Scientist: The target is a bacterial acylphosphatase. Our antibody Fv meets it mainly along a helix and the loop that follows.

Target sequence: MKAIRLTISGRVQNVGYRRWFENQANKLGVKGYVKNLDTGDVEALVIGEETTLNILIEHGYIGPLRAEVQNIQQKEIVQFIEYTDFKMLR

Starting Fv: VH: QVELVQSGAEVKKPGESLKISCKGSGYNIKYMVIGWVRQAPGKGLEWMGEIRFKDLDIEYSPSFQGQVTISADKSISTAYLQWSSLKASDTAMYYCARVKPLVNIPQYWGQGTLVTVSS VL: DIALTQPASVSGSPGQSITISCTGTSSDSVSIDSVSWYQQHPGKAPKLMIYEASKRYSGVSNRFSGSKSGNTASLTISGLQAEDEADYYCSSYDYILKITVFGGGTKLTVL

Backbone model:
């Protein structure tokens, strides 16, 4: 089990990205959250097996049709609070 | 900005070889899929095939398998469409398109390359 | 071998609404539920207008709408304008052949 904080930049707000990302995470059994930042970026915390998280991150570079992802910064989180699900936050 | 720029128009004779190009810019090439579309004069759109840049995997439409070669050079973000021996019936407009992965929807299109093959 | 059937032409007058149909021939590999619509003006590349049967692409006028019923997808253009005169193609993905499929195209004339 690993935890990674993602900072997702590009055309990623108001294009359905958070809802899309939530759906991808739930299909893969990944736990955590996804939310908009005031910077225009999207932040996600993703918790799961490393190979599963790599798949989710690859899907994150694609996004829904209207999104244009420029970059995804990753930071591994060594200590993290357990999550029982994956949720889109406000 | 996502942009696809194709090589210029070609006038060729039957039996000649040809390689046309489609260069992408303004997006991450690792996850791109580039398809090729033929449109004969006054006719509809025909999907020829596509190449995934991630692993250079190619899928041809059955009517074009063995008729053309699709390839790419990842280092310059460029896809190619190639004939070893042109026929008069190859006269058409050729478009490249960037396909959105996972949903498989042609989203962005090049300006087209007109190929004229006449004796 | 066409999996998507469109009328060859349709026409309408400025201000009217028109509808272009796209009917799937029955196949396990091609679905009307995932139809996209493209607009093509003479000498220009196609432009994505509608995807997933009814979703409008970025920057597309709300005069363009997509729907489906049974085995037929429909593109409706309301408030018809001269610049809408173009060829229109429906498209879907064949999941067995792993290729995109286009309908035969429909020429829209604005009278």
């Amino acid at each position: 089990m690993k935890a990674i904080r993602l900072t997702i930049s590009g055309r990623v707000q108001n294009v359905g990205y958070r809802r899309w990302f939530e759906n991808q995470a739930n299909k893969l059994g990944v736990k955590g959250y996804v939310k908009n930042l005031d910077t225009g970026d999207v932040e996600a915390l993703v918790i799961g097996e490393e190979t599963t998280l790599n798949i989710l991150i690859e899907h994150g570079y694609i996004g829904p049709l209207r999104a244009e992802v420029q970059n995804i910064q990753q930071k591994e989180i060594v200590q993290f609070i357990e999550y029982t699900d994956f949720k889109m936050l406000r | 900005q996502v942009e696809l720029v194709q090589s210029g128009a070609e006038v060729k004779k039957p039996g000649e070889s040809l390689k046309i190009s489609c260069k992408g810019s303004g997006y991450n090439i690792k996850y791109m899929v580039i398809g090729w579309v033929r449109q004969a004069p006054g006719k509809g759109l025909e999907w020829m095939g596509e190449i995934r840049f991630k692993d250079l995997d190619i899928e041809y439409s059955p009517s074009f398998q063995g008729q053309v070669t699709i390839s790419a050079d990842k280092s310059i973000s460029t896809a190619y469409l190639q004939w070893s021996s042109l026929k008069a019936s190859d006269t058409a407009m050729y478009y490249c398109a960037r396909v959105k992965p996972l949903v498989n929807i042609p989203q962005y299109w090049g300006q087209g390359t007109l190929v004229t093959v006449s004796s | 071998d066409i999996a998507l059937t469109q009328p060859a032409s349709v026409s309408g007058s400025p201000g009217q609404s028109i509808t272009i149909s796209c009917t799937g021939t029955s196949s396990d590999s091609v679905s009307i539920d995932s139809v996209s619509w493209y607009q093509q003006h003479p000498g220009k590349a196609p432009k994505l207008m509608i995807y997933e049967a009814s979703k409008r692409y970025s920057g597309v006028s709300n005069r363009f709408s997509g729907s489906k019923s049974g085995n037929t997808a429909s593109l409706t253009i309301s408030g018809l304008q001269a610049e809408d005169e173009a060829d229109y193609y429906c498209s879907s993905y064949d999941y067995i052949l792993k290729i995109t499929v286009f309908g035969g195209g429909t020429k829209l004339t604005v009278l």

Colleague: The structures and binding outcomes here all come from computation, not measurement. Antibody residues carry HC or LC, for heavy or light chain, and are numbered sequentially along each; all others are the target's.

Scientist: What does HC p.Tyr27Val / LC p.Tyr95Ser do? Neither tyrosine has a lasting target contact.

Colleague: Predicted binding is improved, so this becomes the template, the design we build on. HC Val27 grazes Glu68 and Gln70. Nearby, HC Lys30 gains a salt bridge to Glu58, while HC Tyr31 hydrogen-bonds to Glu58 and rests against Ile62. The smaller valine may let CDR-H1 settle against the helix, though neither mutation is isolated.

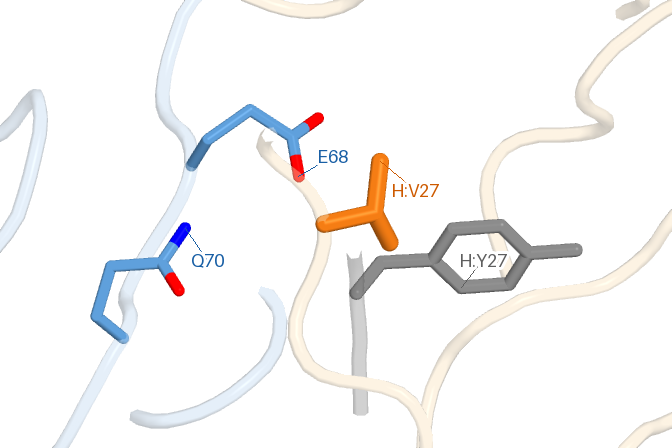
HC p.Tyr27Val beside Glu68 and Gln70, with the old side chain gray, the new one orange and target residues blue. Dashes in these pictures mark polar contacts in a single prediction; some don't hold up in repeat predictions, and the text doesn't count them.

Scientist: And HC p.Val27Tyr / HC p.Asn28Gly / LC p.Ile99Leu? The valine brushes Glu68 and Gln70, the asparagine hydrogen-bonds to Gln70's backbone, and the isoleucine has no steady contact.

Colleague: That is predicted to bind more weakly. HC Tyr27 lies against Arg11, Glu68, Val69 and Gln70, and HC Gly28 bonds backbone to backbone with Val69. But HC Lys30 and HC Tyr31 lose their bonds to Glu58, which probably matter more.

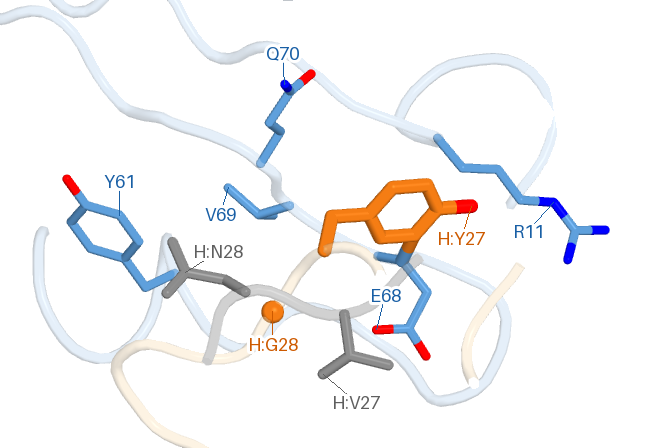
HC p.Val27Tyr / HC p.Asn28Gly with Arg11, Tyr61, Glu68, Val69 and Gln70.

Scientist: What about HC p.Ile29Thr / HC p.Val103Ile? Only the valine, in CDR-H3, reaches the target, skimming Leu65.

Colleague: The pair is expected to hurt. HC Ile103 sits more fully against Leu65, but the same Glu58 bonds disappear. Perhaps the polar threonine unsettles CDR-H1.

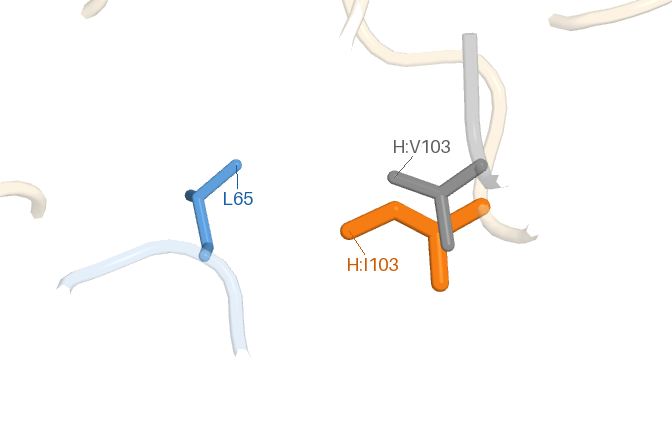
HC p.Val103Ile beside Leu65.

Scientist: LC p.Leu97Asn / LC p.Ile99Gln changes CDR-L3 residues without stable target contacts. What happens?

Colleague: Predicted binding is essentially unchanged, and the template stays. Neither amide engages the target, suggesting these positions lie outside the interface.

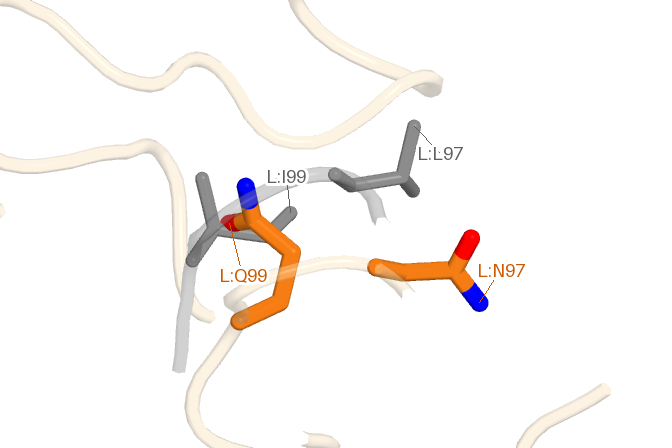
LC p.Leu97Asn / LC p.Ile99Gln, with no target residue close enough to draw.

Scientist: Consider HC p.Lys100Ile / HC p.Ile105Phe. The lysine hydrogen-bonds to the backbones of Ile62, Pro64 and Ala67, touches Ile62 and Leu65, and pairs with Glu68. The isoleucine contacts Leu65.

Colleague: Predicted binding is sharply reduced, and the complex is too uncertain to read new contacts from. Isoleucine cannot donate lysine's side-chain hydrogen bonds, a likely cause, though the bulkier phenylalanine could contribute.

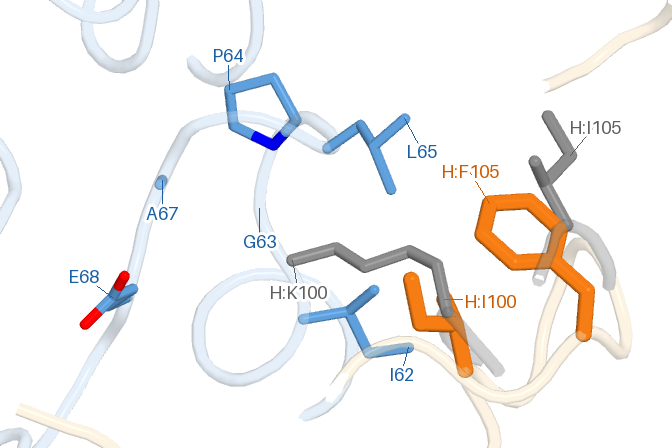
HC p.Lys100Ile / HC p.Ile105Phe with Ile62, Pro64, Leu65, Ala67 and Glu68.

Scientist: How does HC p.Ile105Leu / LC p.Tyr57Phe / LC p.Ser58Gly fare? The first two residues lean on Leu65, and the serine just reaches Arg66.

Colleague: It is predicted to be deleterious. The replacements keep those contacts, but HC Gln107 stops packing against Leu65. The fit around that leucine may be sensitive to shape, though no single mutation can be blamed.

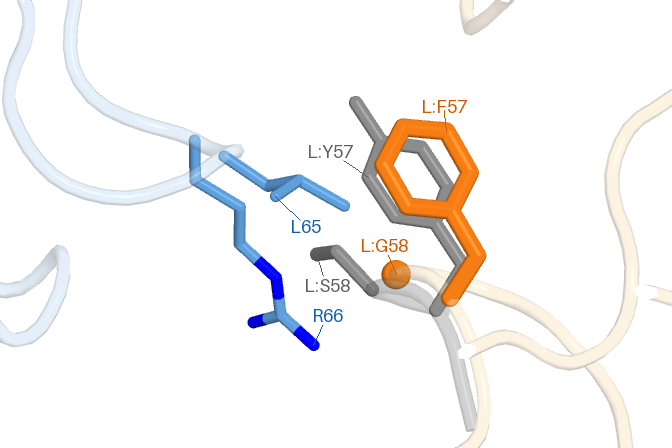
LC p.Tyr57Phe / LC p.Ser58Gly near Leu65 and Arg66.

Scientist: Suppose we take HC p.Val27Tyr / LC p.Ile99Leu, keeping HC Asn28? Again, the valine grazes Glu68 and Gln70, and the isoleucine has no regular partner.

Colleague: This is predicted to bind more weakly than the template. HC Tyr27 covers Glu68, Val69 and Gln70, while HC Lys30 and HC Tyr31 lose their Glu58 bonds. So that loss doesn't require HC Gly28. Since LC position 99 seems tolerant, the aromatic ring is the likelier cause.

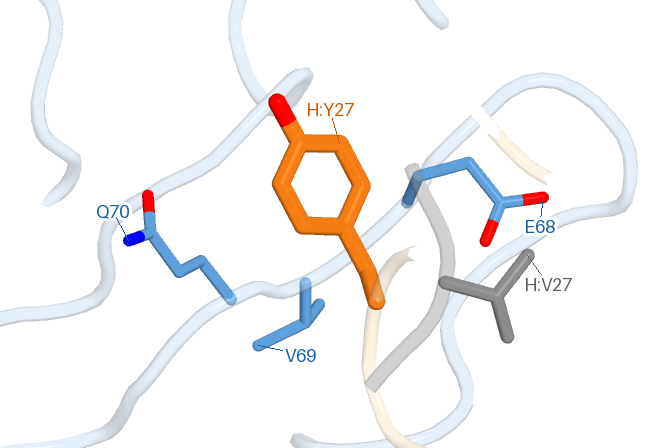
HC p.Val27Tyr with Glu68, Val69 and Gln70.

Scientist: And HC p.Val99Thr / HC p.Val103Ile? HC Val99 has no steady contact, and HC Val103 skims Leu65.

Colleague: This design is predicted to bind more tightly and becomes the template. HC Ile103 nestles against both Pro64 and Leu65, while HC Thr99 stays off the target. Isoleucine's extra carbon plausibly covers more of this nonpolar patch. Yet it also appears in the weaker pairing with HC Thr29, so context matters.

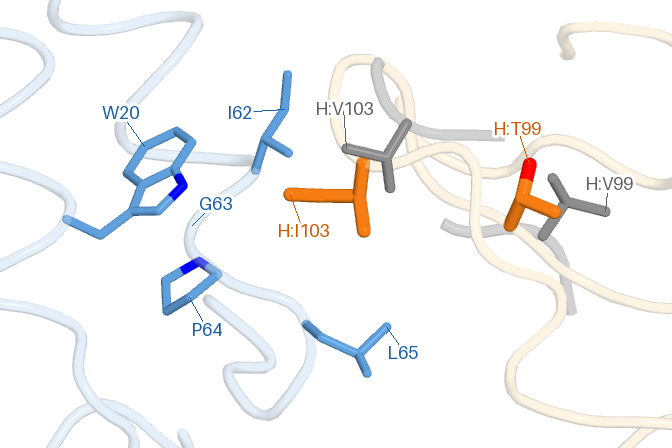
HC p.Val99Thr / HC p.Val103Ile with Trp20, Ile62, Pro64 and Leu65.

Scientist: What of HC p.Tyr31His / HC p.Lys54Arg / LC p.Tyr51His? HC Tyr31 hydrogen-bonds to Glu58 and lies against it and Tyr61. HC Lys54 forms a salt bridge with Glu58, and framework LC Tyr51 touches Leu65.

Colleague: Predicted binding is reduced. HC His31 contacts Tyr61 and Ile62 but leaves Glu58, HC Arg54 hardly reaches Glu58, and LC His51 still meets Leu65. A looser hold on the glutamate is the probable reason, even with the positive charge retained.

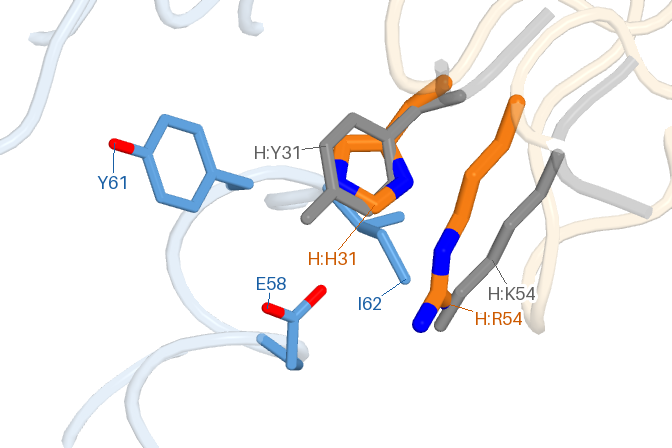
HC p.Tyr31His / HC p.Lys54Arg with Glu58, Tyr61 and Ile62.

Scientist: In HC p.Ile29Thr / LC p.Lys55Glu, neither original residue holds a target contact. Does it matter?

Colleague: The pair is expected to hurt badly. Neither replacement engages the target. Despite some gains elsewhere, HC Tyr31 loses its hydrogen bond to Glu58 and HC Arg98 its salt bridge to Glu68, suggesting an indirect shift of the loops.

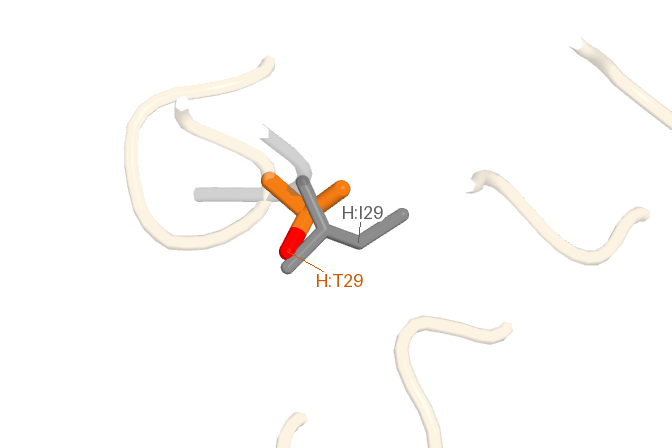
HC p.Ile29Thr, with no target residue within drawing range.

Scientist: Then HC p.Gly26Val / HC p.Ile29Thr / LC p.Lys55Glu? None of these positions has a steady target contact in the template.

Colleague: Predicted binding is improved, and all three mutations enter the template. None contacts the target consistently, but HC Val27 now rests on Gln70. Only HC Val26 separates this from the previous design, so it accounts for the reversal in this background. Replacing a flexible glycine may steady CDR-H1, though the contacts hardly explain so large a swing.

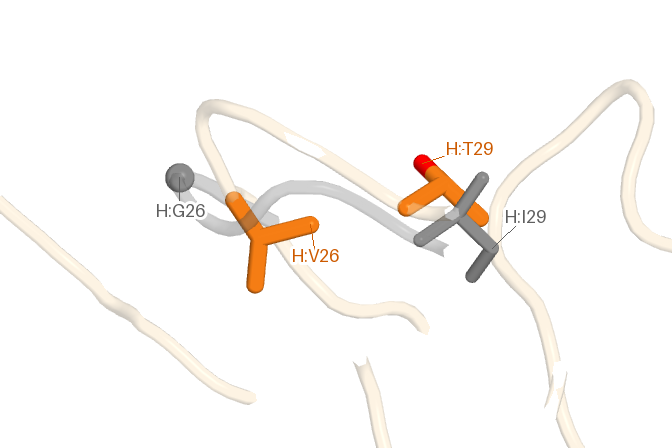
HC p.Gly26Val / HC p.Ile29Thr, with no target residue near enough to show.

Scientist: How about HC p.Val27Lys / HC p.Arg98Asn? The valine touches Gln70, and the arginine forms a salt bridge with Glu68.

Colleague: It is predicted to bind far more weakly. Neither new residue keeps a target contact, and HC Val2 slips off Glu68. Losing the charge pair is a plausible cause, but the lysine may share the blame.

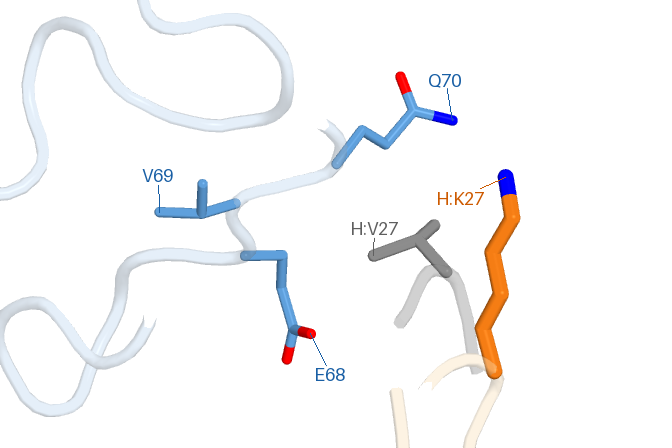
HC p.Val27Lys with Glu68, Val69 and Gln70.

Scientist: And HC p.Ile103Tyr / LC p.Ser31Asn? The isoleucine lies on Pro64 and Leu65, while the serine has no lasting contact.

Colleague: This is predicted to be strongly deleterious. HC Tyr103 meets the same residues and LC Asn31 stays unengaged, but HC Ile105 loses Leu65. The large ring may crowd its neighbor away.

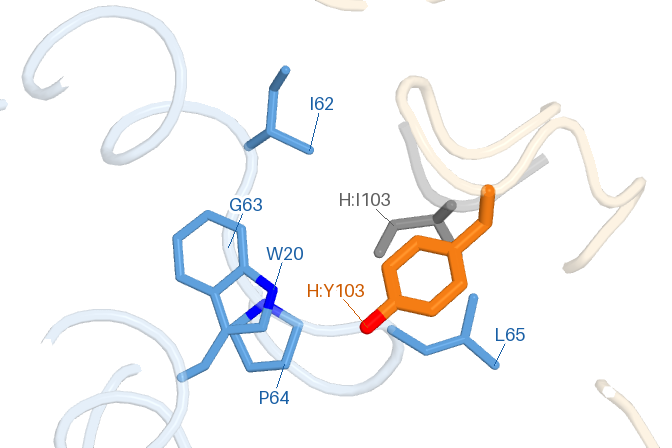
HC p.Ile103Tyr with Trp20, Ile62, Pro64 and Leu65.

Scientist: Take HC p.Arg98Lys / HC p.Lys100Leu. The arginine pairs with Glu68. The lysine leans on Ile62 and bonds to the backbones of Ile62, Pro64 and Ala67.

Colleague: Predicted binding is greatly reduced, with no reliable bound arrangement. Both designs that make HC Lys100 hydrophobic behave this way, suggesting its amino group anchors the target loop, although each carries a second mutation.

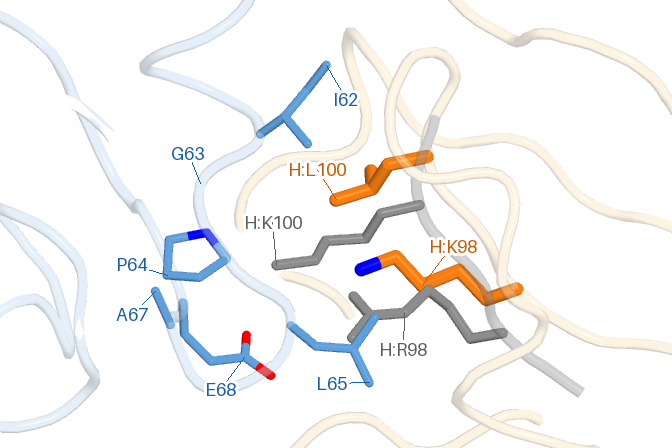
HC p.Arg98Lys / HC p.Lys100Leu with Ile62, Pro64, Ala67 and Glu68.

Scientist: What follows from HC p.Ile103Val / LC p.Tyr51Val? Both residues contact Leu65, and the isoleucine also meets Pro64.

Colleague: Together they are expected to hurt. Both valines reach Leu65, but the Pro64 contact goes, as does the hydrogen bond from HC Tyr108 to Arg11. Smaller side chains probably cover this patch less well.

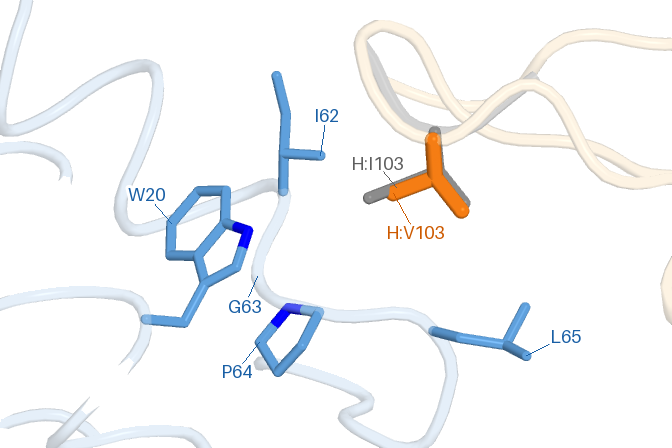
HC p.Ile103Val with Trp20, Ile62, Pro64 and Leu65.

Scientist: Which design comes out best overall?

Colleague: The one carrying HC p.Gly26Val / HC p.Tyr27Val / HC p.Ile29Thr / HC p.Val99Thr / HC p.Val103Ile / LC p.Lys55Glu / LC p.Tyr95Ser. It is predicted to bind far more tightly than the start, with a confidently modelled interface.

Its sequence: VH: QVELVQSGAEVKKPGESLKISCKGSVVNTKYMVIGWVRQAPGKGLEWMGEIRFKDLDIEYSPSFQGQVTISADKSISTAYLQWSSLKASDTAMYYCARTKPLINIPQYWGQGTLVTVSS VL: DIALTQPASVSGSPGQSITISCTGTSSDSVSIDSVSWYQQHPGKAPKLMIYEASERYSGVSNRFSGSKSGNTASLTISGLQAEDEADYYCSSYDSILKITVFGGGTKLTVL

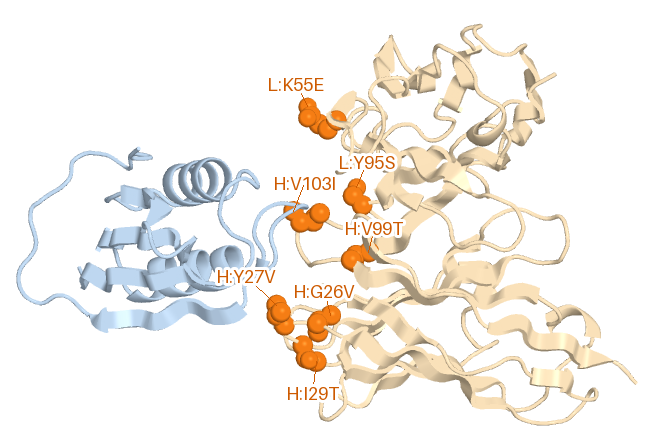
The whole final complex, with the target pale blue, the binder pale orange and side chains that differ from the start as orange spheres.

Scientist: So what does this target want from a binder?

Colleague: The predictions favor HC Lys100 donating hydrogen bonds to the backbones of Ile62, Pro64 and Ala67, with partners for the acids on either side: HC Lys30, HC Tyr31 and HC Lys54 for Glu58, and HC Arg98 for Glu68. They also favor close nonpolar packing around Leu65 from HC Ile103, HC Ile105, LC Tyr51 and LC Tyr57, and a compact valine at HC position 27.

Though the mutations come in groups, the predictions argue against hydrophobic replacements for HC Lys100, tyrosine at HC positions 27 or 103, and disturbing either glutamate's partners. Residues off the interface need judging in combination: HC Thr29 appears in a favored design only alongside HC Val26.